A helix-turn-helix domain poses an awkward chemical problem. Its short helices and turns offer few deep pockets, so an antibody must fit a shallow surface while compensating the polar groups it strips of water. The target here is a helix-turn-helix transcriptional regulator from Actinomycetota, possibly just one domain of the protein.

Target sequence: MPTDSLGTAIRAARAAHGLSLQQVAERAGCSPGYVHKLEMDRVRTPSPRVLAGLAEALGLPYDQLMGAAGYEPLATAPTPPAMPGAIKRYSNAHIVKLLEEVQRELAAIRELLATTIRVQ

Starting antibody Fv: VH: QVQLVESGGGVVQPGRSLRLSCAASGFTFSSYIMHWVRQAPGKGLEWVAIISADGDRKYYADSVKGRFTISRDNSKNTLHLQMNSLRAEDTAIYYCARDVEPDDDDELDFNMGVWGQGTTVTVSS VL: QSVLTQPPSVSEAPRQRVTISCSGSSSNIGVEDVNWYQQFPGKAPKLLIYYQGIRISGVSDRFSGSKSGTSASLAISGLQSEDEAYYYCAAVDRSLNTLVFGGGTKLTVL

Predicted starting complex, target first:
């Protein structure tokens, strides 16, 4: 299976244990609303303390939850891949110009979204 | 203890202005979405405005848009509502409210879990 | 005229169960979670239920919220005289781009 999102993994394990949001939250030391937001993948930086509590409450490997949340494991660093062949290089000035173009496009998108309370 | 205390209400004539304030204590004010909600005498609840924790996103009910401005000062733990061009239909108790959960995603929540006791605004000739 | 429709009043005997309905549309309850608020006369509202039926800490499990289609219900079991209050439903309406409240329901415990 491809890697499930943090929220999908939490929701599936909670359903498998037949636990309510309230029961999981009590065991993990957080609010049930926070568990709900985690299950919906709405939390930008999930708390490692809460992830540890969820791992314990749901019988999930802690490292699996931390990995799904985007935290890097201490024991493994990837070996950089070899770079075969020549790659065309851009000057710093060209890179800055490209980044400025991306920033302008992002600003335009933010402006379009600023008039609604829900992102569709 | 978590507490919200509104002030600045009063009796004013139509067309005038008032500025409401809400003092927050007992929680990390800068982490939470804040709201203003009003209730006309003998009537139900009406949502007025929302502001994100950092103050960058603000939205208003159509009935007040262009006349009211929500703002916050996170260094002083205060929320404000500037009310201009007041009308008789703005007469209400105005409540300051905090969302249940900290502001930590792109979607605004409207789960008003902590409320002040309100401040009364009366607009009459 | 409220976007979300609630009965103006409901009543029931102590220890019984009552439900309070909230009727909306596909632009609000059909696609958004429903909140429930309790308000005693002269007091600020108090949130009881948010998200998918989650009770706020300290709210009795006698209170439960549910929805089906474009309608929602607040159920109160084991009615007590202390439950006598006004009850409001609320949801975001995506078409109106605003939070909408129901008109409120006065609960009387007989």
């Amino acid at each position: 299976m491809p890697t499930d999102s943090l929220g999908t993994a939490i929701r599936a394990a909670r359903a498998a244990h037949g636990l309510s949001l309230q029961q999981v939250a009590e065991r993990a030391g957080c609010s049930p609303g926070y568990v709900h937001k985690l299950e919906m993948d709405r939390v930008r930086t999930p708390s490692p303390r809460v992830l540890a509590g969820l791992a314990e409450a749901l019988g999930l490997p802690y490292d699996q939850l931390m990995g799904a949340a985007g935290y890097e494991p201490l024991a493994t660093a990837p070996t950089p891949p070899a770079m075969p062949g020549a790659i065309k290089r851009y000057s710093n000035a060209h890179i800055v110009k490209l980044l400025e173009e991306v920033q302008r496009e992002l600003a335009a998108i933010r402006e379009l979204l600023a008039t609604t309370i829900r992102v569709q | 203890q978590v507490q919200l205390v509104e002030s600045g209400g009063g009796v004013v004539q139509p067309g005038r202005s008032l500025r409401l304030s809400c003092a927050a204590s007992g929680f990390t004010f800068s982490s939470y979405i804040m709201h203003w909600v009003r209730q006309a005498p003998g009537k139900g609840l009406e949502w007025v405005a929302i502001i994100s924790a950092d103050g960058d996103r603000k939205y208003y009910a159509d009935s007040v848009k262009g006349r009211f401005t929500i703002s916050r000062d996170n260094s002083k733990n205060t929320l404000h509502l500037q009310m201009n061009s007041l009308r008789a239909e703005d007469t209400a108790i105005y409540y300051c409210a905090r969302d249940v959960e900290p502001d930590d995603d792109d979607e605004l929540d409207f789960n008003m879990g902590v409320w002040g006791q309100g401040t009364t605004v009366t607009v009459s000739s | 005229q409220s976007v979300l429709t609630q009965p103006p009043s409901v009543s029931e005997a102590p220890r019984q169960r009552v439900t309070i309905s909230c009727s909306g549309s596909s632009s609000n309850i059909g696609v958004e979670d429903v909140n429930w608020y309790q308000q005693f006369p002269g007091k600020a509202p108090k949130l009881l239920i948010y998200y998918q039926g989650i009770r706020i800490s300290g709210v009795s499990d006698r209170f439960s919220g549910s929805k089906s289609g474009t309608s929602a219900s607040l159920a109160i079991s084991g009615l007590q005289s202390e439950d006598e209050a006004y009850y409001y439903c609320a949801a975001v309406d995506r078409s109106l781009n605003t939070l909408v409240f129901g008109g409120g329901t006065k609960l009387t415990v007989l």

Residues are numbered sequentially along each chain, not by an antibody convention. All structures and binding effects are predictions and may be mistaken. Each variant is built from, and compared with, the incumbent, the best design so far. The first incumbent is the starting Fv, which cannot be placed reliably on the target.

## Variant 1: CDR-H3 and CDR-L2

Following heavy-chain F110G and light-chain R55Q, the target is predicted to be bound about as well as by the incumbent. Removing a ring and a positive charge leaves the placement uncertain, and the starting design stays.

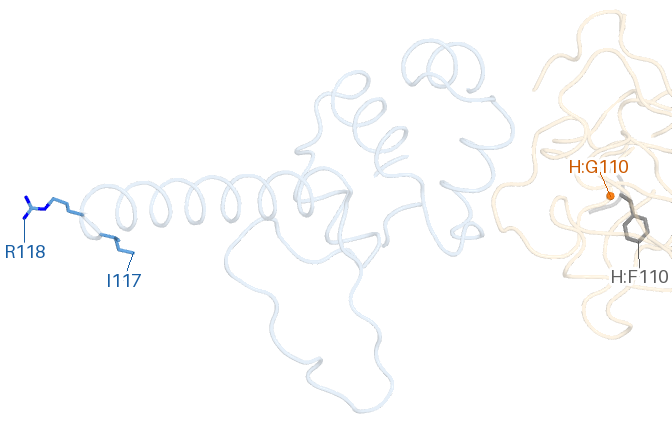
Heavy-chain F110G near target I117 and R118, with the old side chain gray, the new one orange and target residues blue. The close-ups each come from a single predicted structure, whose polar contacts are dashed; the text goes by what most predictions agree on, which may be fewer bonds.

## Variant 2: two CDR-H3 positions

Under heavy-chain P102N/D104Y, the modelled interface becomes weaker. The loop gives up a rigid proline and an acid, but without a dependable placement neither loss can be blamed. Both mutations are dropped.

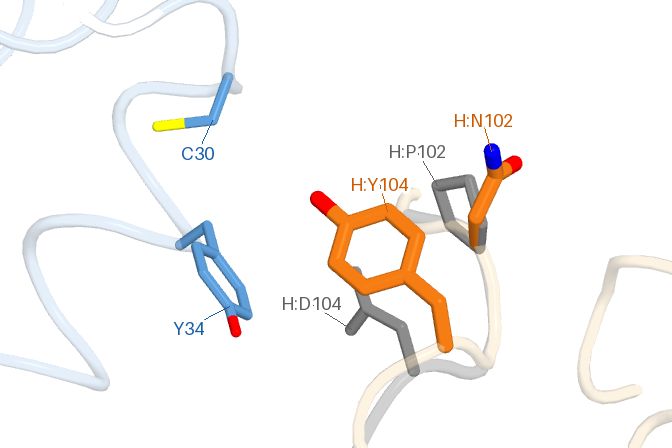
Heavy-chain P102N/D104Y near target C30 and Y34, with the old binder overlaid on the new pose.

## Variant 3: CDR-H2 and CDR-H3

The heavy-chain Y59L/D105N variant underperforms the incumbent in predicted binding and is discarded. A ring becomes aliphatic and an acid becomes an amide, with no trustworthy contacts to explain the result.

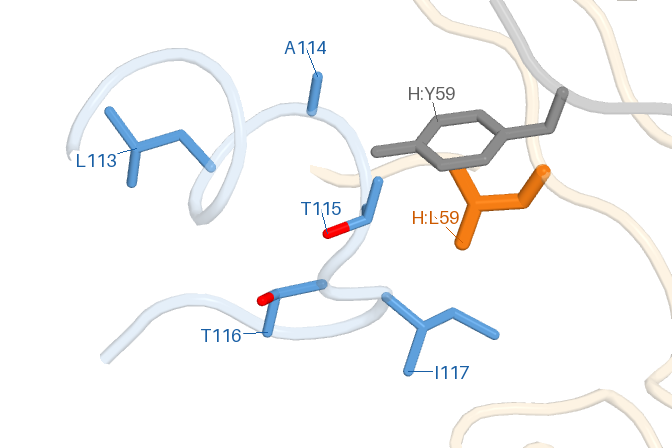
Heavy-chain Y59L near target residues L113 to I117.

## Variant 4: a CDR-L2 tyrosine

Under light-chain Y51Q, predicted affinity goes down. This lone mutation suggests that a flexible amide is a poor substitute for the aromatic ring, although the binding mode is unresolved. The tyrosine stays.

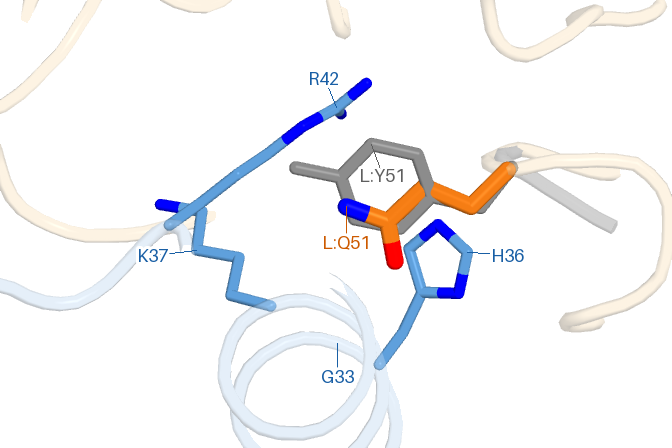
Light-chain Y51Q near target G33, H36, K37 and R42.

## Variant 5: CDR-H3 and the framework

Following heavy-chain D106Y and light-chain Y50F, the target is expected to be bound less well than by the incumbent. A loop acid becomes a bulky ring and a framework hydroxyl disappears. The placement is too uncertain to interpret, and neither mutation is kept.

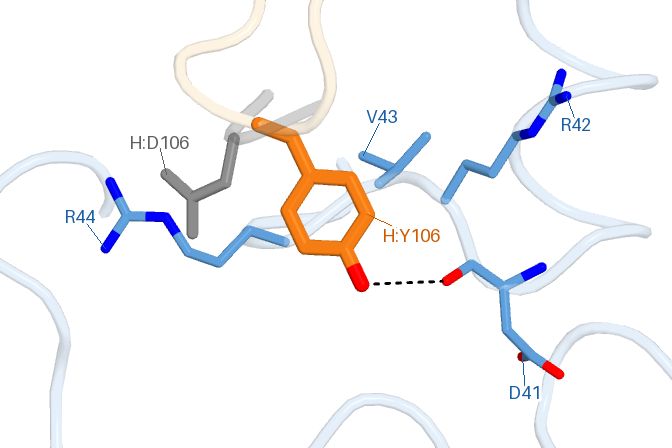
Heavy-chain D106Y near target D41 to R44, with the old binder overlaid on the new pose.

## Variant 6: an amide and a shorter branch

Under heavy-chain D104N and light-chain I54V, the computed interface weakens. One mutation removes a charge and the other trims a hydrophobic side chain. No reliable contacts account for the decline, and the starting design remains.

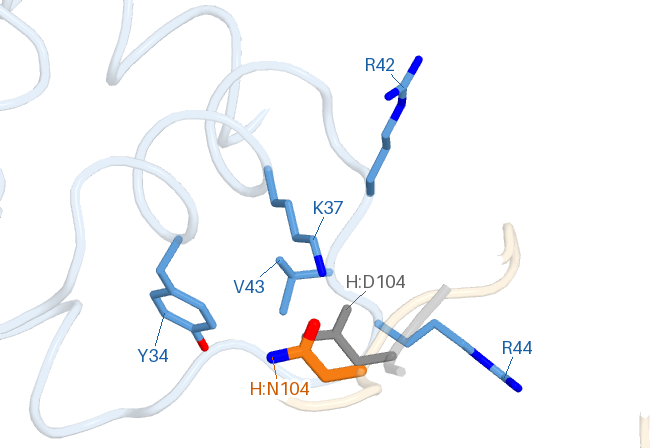
Heavy-chain D104N near target Y34, K37 and R42 to R44.

## Variant 7: CDR-H3 and CDR-L3

The variant with heavy-chain D106E and light-chain R94H outperforms the incumbent in predicted binding and replaces it. A credible pose now emerges. Heavy-chain E106 lies against V43 in a target loop and hydrogen-bonds to the backbone of target R44, while light-chain H94 grazes target R42. Glutamate's longer reach may help, as may removing a positive charge near an arginine.

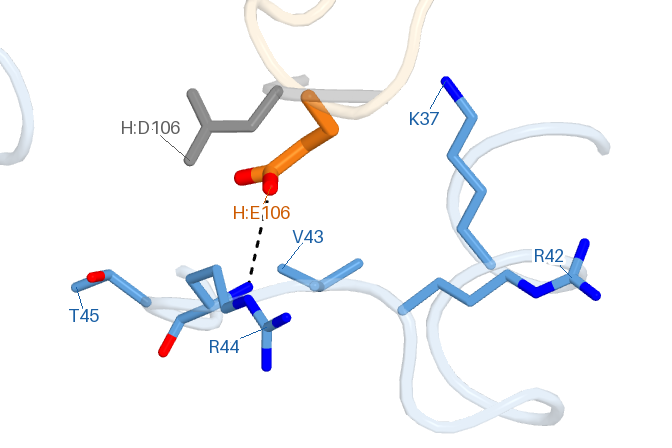
Heavy-chain D106E near target K37 and R42 to T45, with the old binder overlaid on the new pose.

## Variant 8: two added acids

Under heavy-chain P102E and light-chain I29D, predicted affinity goes up, and both are carried forward. Neither position touches the target consistently before or after, so the effect is presumably indirect, through loop shape or overall charge.

Heavy-chain E106 now also rests against target R44 and hydrogen-bonds to the backbone of target T45, and heavy-chain E107 forms a salt bridge with target R42. In exchange, light-chain V31 and E32 release that arginine, and light-chain Q52 loses its hydrogen bond to target R14.

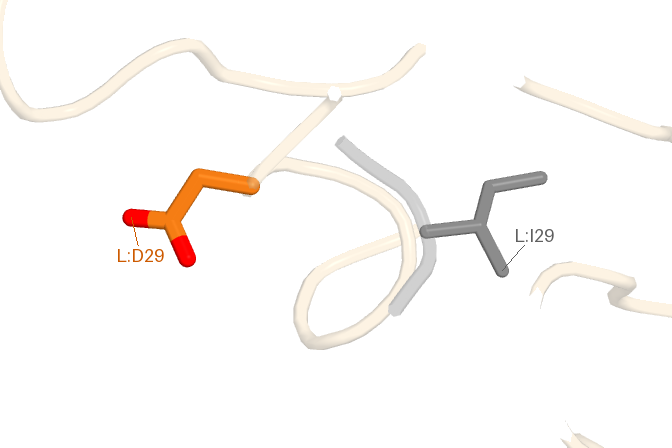
Light-chain I29D, with the old binder overlaid on the new pose and no target residue close enough to draw.

## Variant 9: two reversions

Following heavy-chain E106D and light-chain H94R, the target is predicted to be bound less well, so the incumbent stays. The shorter aspartate still engages the target loop, even forming a salt bridge with R44, but no longer bonds to T45. Light-chain H94 had come to hydrogen-bond with target R42, whereas arginine puts a like charge beside it.

Light-chain Y50 and Y51 gain packing, while heavy-chain E101 loses target S31 and G33, and heavy-chain D104 slips off target Y34. Repulsion and this shift could each outweigh the new salt bridge.

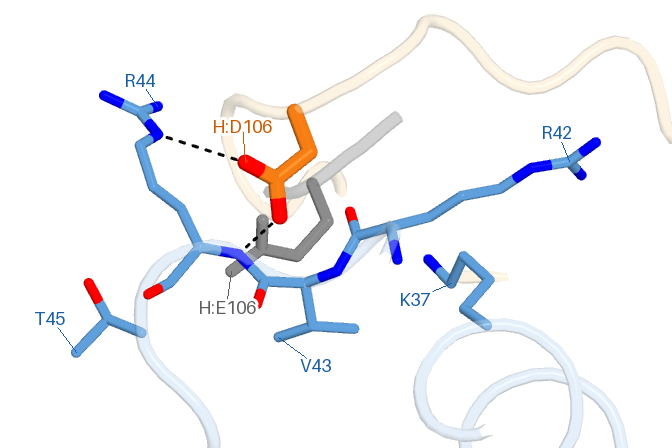
Heavy-chain E106D near target K37 and R42 to T45.

## Variant 10: a serine and a tyrosine

Under heavy-chain D109S and light-chain Q52Y, the modelled interface becomes stronger, giving a new incumbent. The serine only brushes target K37, with which the aspartate formed a salt bridge. The tyrosine lightly meets target H36, where the glutamine had no lasting contact, and light-chain E32 regains its salt bridge with target R42. The lost ion pair is evidently expendable here, though neither mutation can take sole credit.

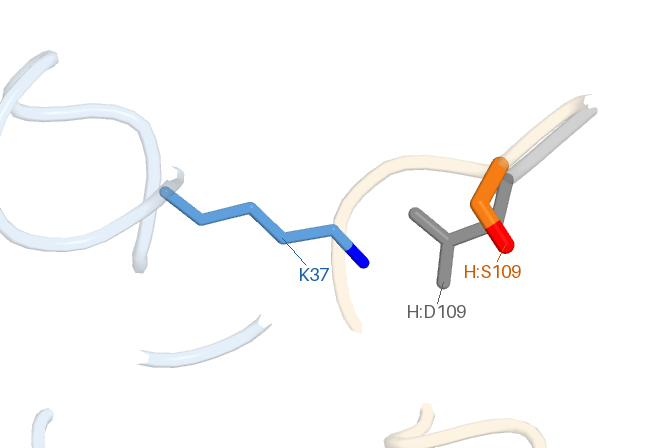
Heavy-chain D109S beside target K37.

## Variant 11: an amide and a charge reversal

The variant with heavy-chain D105N and light-chain E32R falls short of the incumbent in predicted binding and is rejected. Heavy-chain residue 105 loses the hydrogen bond from its backbone to target R44. Light-chain residue 32 loses its salt bridge with target R42, which an arginine would tend to repel. Either loss may contribute.

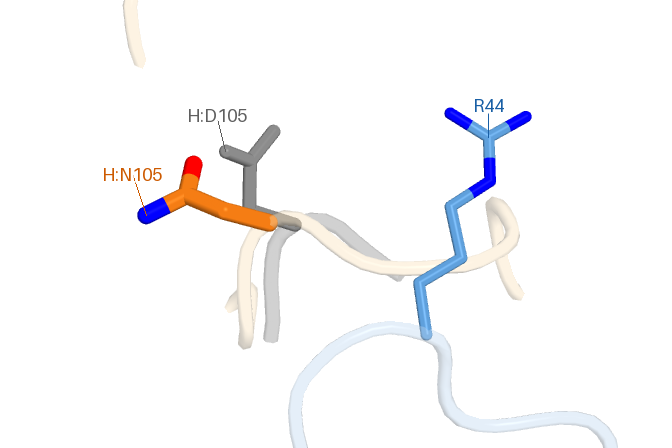
Heavy-chain D105N beside target R44.

## Variant 12: a CDR-H3 glutamate

Under heavy-chain E101T, predicted affinity falls sharply. The glutamate nestles against target S31 and hydrogen-bonds both to it and to the backbone of target G33, at the start of a helix. Threonine only skims the serine. Helix starts expose backbone NH groups that suit a carboxylate, and a short, neutral side chain probably cannot satisfy them. The glutamate is retained.

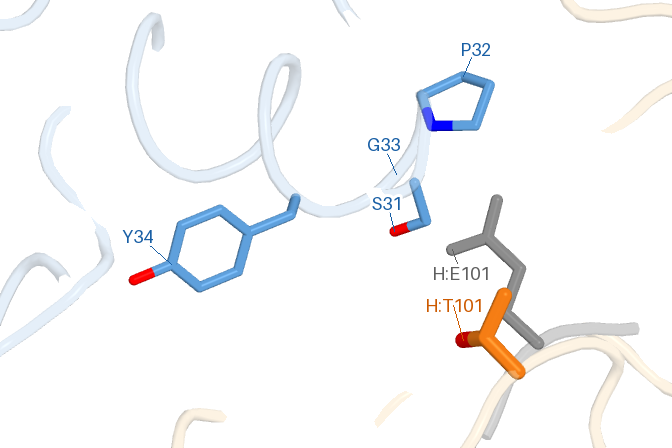
Heavy-chain E101T near target S31 to Y34.

## Variant 13: proline in CDR-L2

Following light-chain I56P, the target is expected to be bound better than by the incumbent, and the mutation is adopted. Neither residue makes lasting contact with the target, so contacts do not explain the gain. Proline may stiffen the loop in a useful shape.

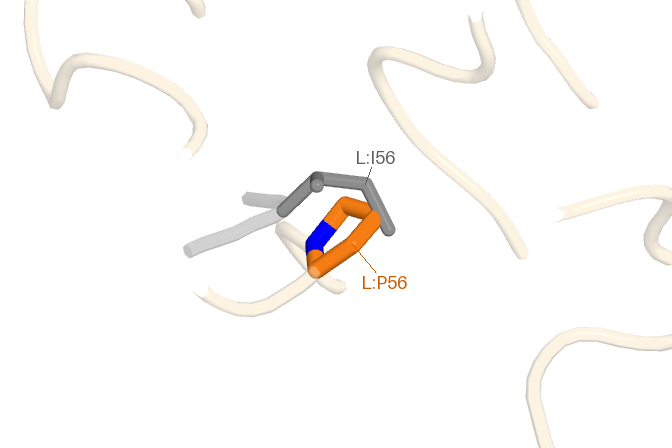
Light-chain I56P, with no target residue close enough to draw.

## Variant 14: CDR-L1 and CDR-L2

Under light-chain E32I/Y51F, the computed interface becomes weaker, and the pair is dropped. Phenylalanine covers target G33 and H36 as tyrosine does, but isoleucine cannot keep the salt bridge with target R42. That loss is the likelier cause, though the missing hydroxyl is not tested separately.

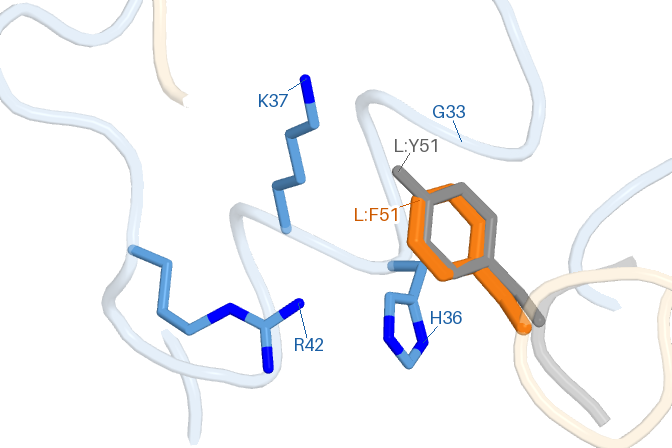
Light-chain Y51F near target G33, H36, K37 and R42.

## Variant 15: two CDR-L2 positions

The light-chain Y51M/G53L variant underperforms the incumbent in predicted binding and is discarded. Methionine keeps the packing against target G33 and H36 and extends it to K37. Leucine rests on target L21, where glycine only grazed Q22.

However, light-chain E32 abandons target R42 for R11 and H36, and light-chain D33 loses its hydrogen bond to target H36. The added packing seems to come at the expense of the polar network.

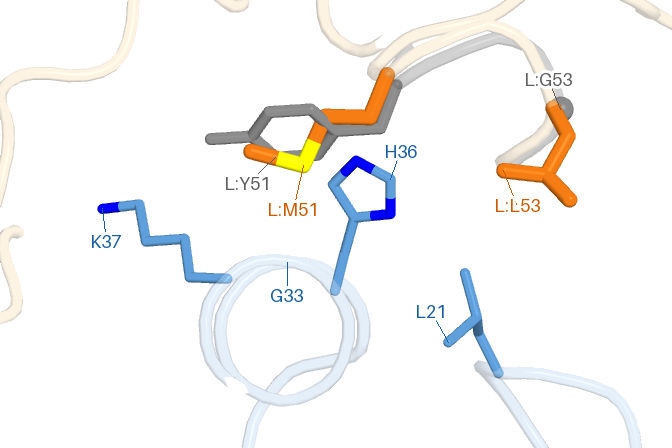
Light-chain Y51M/G53L near target L21, G33, H36 and K37.

## Variant 16: a proline and an isoleucine

Under heavy-chain S109P and light-chain Y51I, predicted affinity drops steeply, and the incumbent stays. The serine had brushed target K37 and the tyrosine had covered target G33 and H36, but now the Fv cannot be placed reliably. Proline may distort CDR-H3, or branched isoleucine may fit poorly where a flat ring lay.

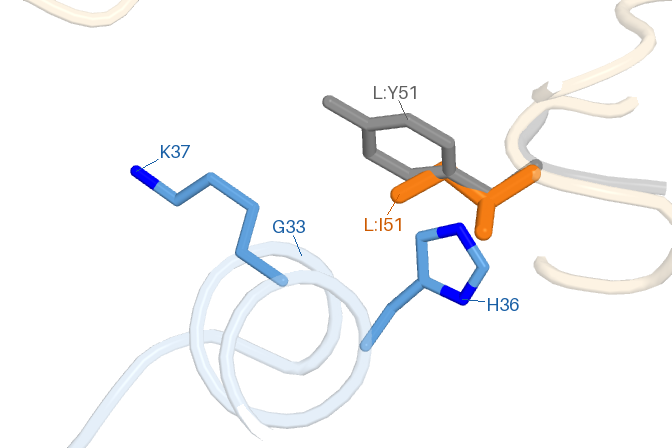
Light-chain Y51I near target G33, H36 and K37.

## Variant 17: exchanging charges

Following heavy-chain E101Q and light-chain Y50D, the target is predicted to be bound far less well, and neither mutation is kept. Glutamine preserves the hydrogen bonds to target S31 and G33 but lacks the charge and the packing against S31. The framework aspartate loses tyrosine's faint touch on target P32.

Heavy-chain E106 also loses packing against target R44 and its bond to T45, and light-chain Y52 displaces Y51 from target G33. The result fits a need for charge at heavy-chain 101, but the framework mutation could also be responsible.

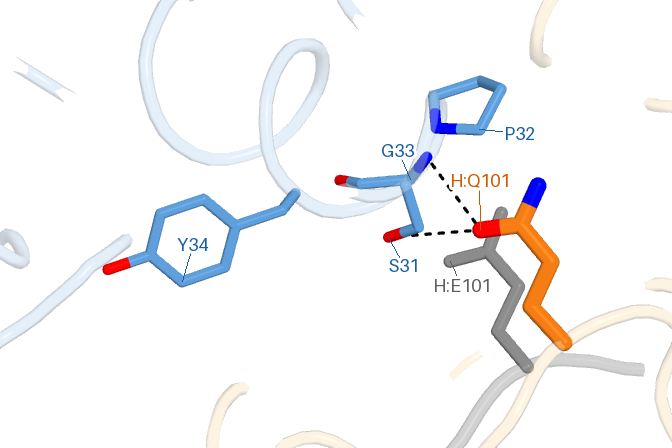
Heavy-chain E101Q near target S31 to Y34.

## What the target asks of a binder

The best design is variant 13, carrying heavy-chain P102E/D106E/D109S and light-chain I29D/Q52Y/I56P/R94H. It is predicted to bind far better than the starting Fv, with a confidently modelled interface.

Final sequence: VH: QVQLVESGGGVVQPGRSLRLSCAASGFTFSSYIMHWVRQAPGKGLEWVAIISADGDRKYYADSVKGRFTISRDNSKNTLHLQMNSLRAEDTAIYYCARDVEEDDDEELSFNMGVWGQGTTVTVSS VL: QSVLTQPPSVSEAPRQRVTISCSGSSSNDGVEDVNWYQQFPGKAPKLLIYYYGIRPSGVSDRFSGSKSGTSASLAISGLQSEDEAYYYCAAVDHSLNTLVFGGGTKLTVL

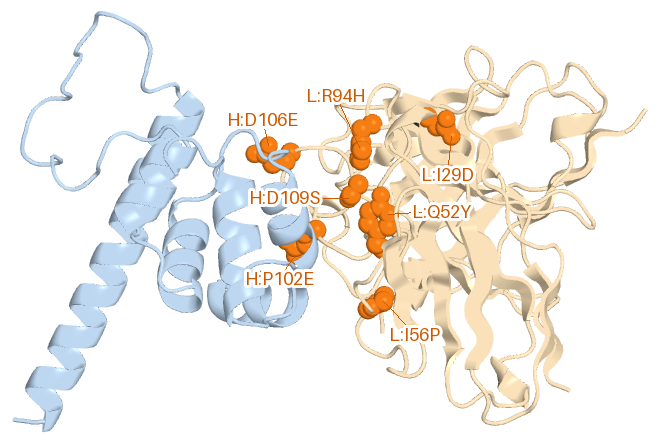
The final complex, with the target pale blue, the binder pale orange and side chains that differ from the start as orange spheres.

The predictions favor an acidic CDR-H3. Heavy-chain E101 meets the helix start at target S31 and G33, and has the clearest support from a single mutation. Heavy-chain D104 lies against target Y34 and pairs with K37, while heavy-chain E106 follows the target loop from V43 to T45. Heavy-chain E107 and light-chain E32 and D33 all form salt bridges with target R42, and D33 also hydrogen-bonds to target H36.

Beside these acids, the predictions favor tyrosine at light-chain 51, covering target G33 and H36, and retain hydrophobic light-chain I54 against target L21, Q22 and P32. Away from the interface, they prefer proline at light-chain 56.

They disfavor shortening heavy-chain E101 to threonine and, on evidence from paired mutations, neutralizing it, placing positive charge near target R42, removing the acid at light-chain 32, or adding CDR-L2 bulk that displaces the polar contacts.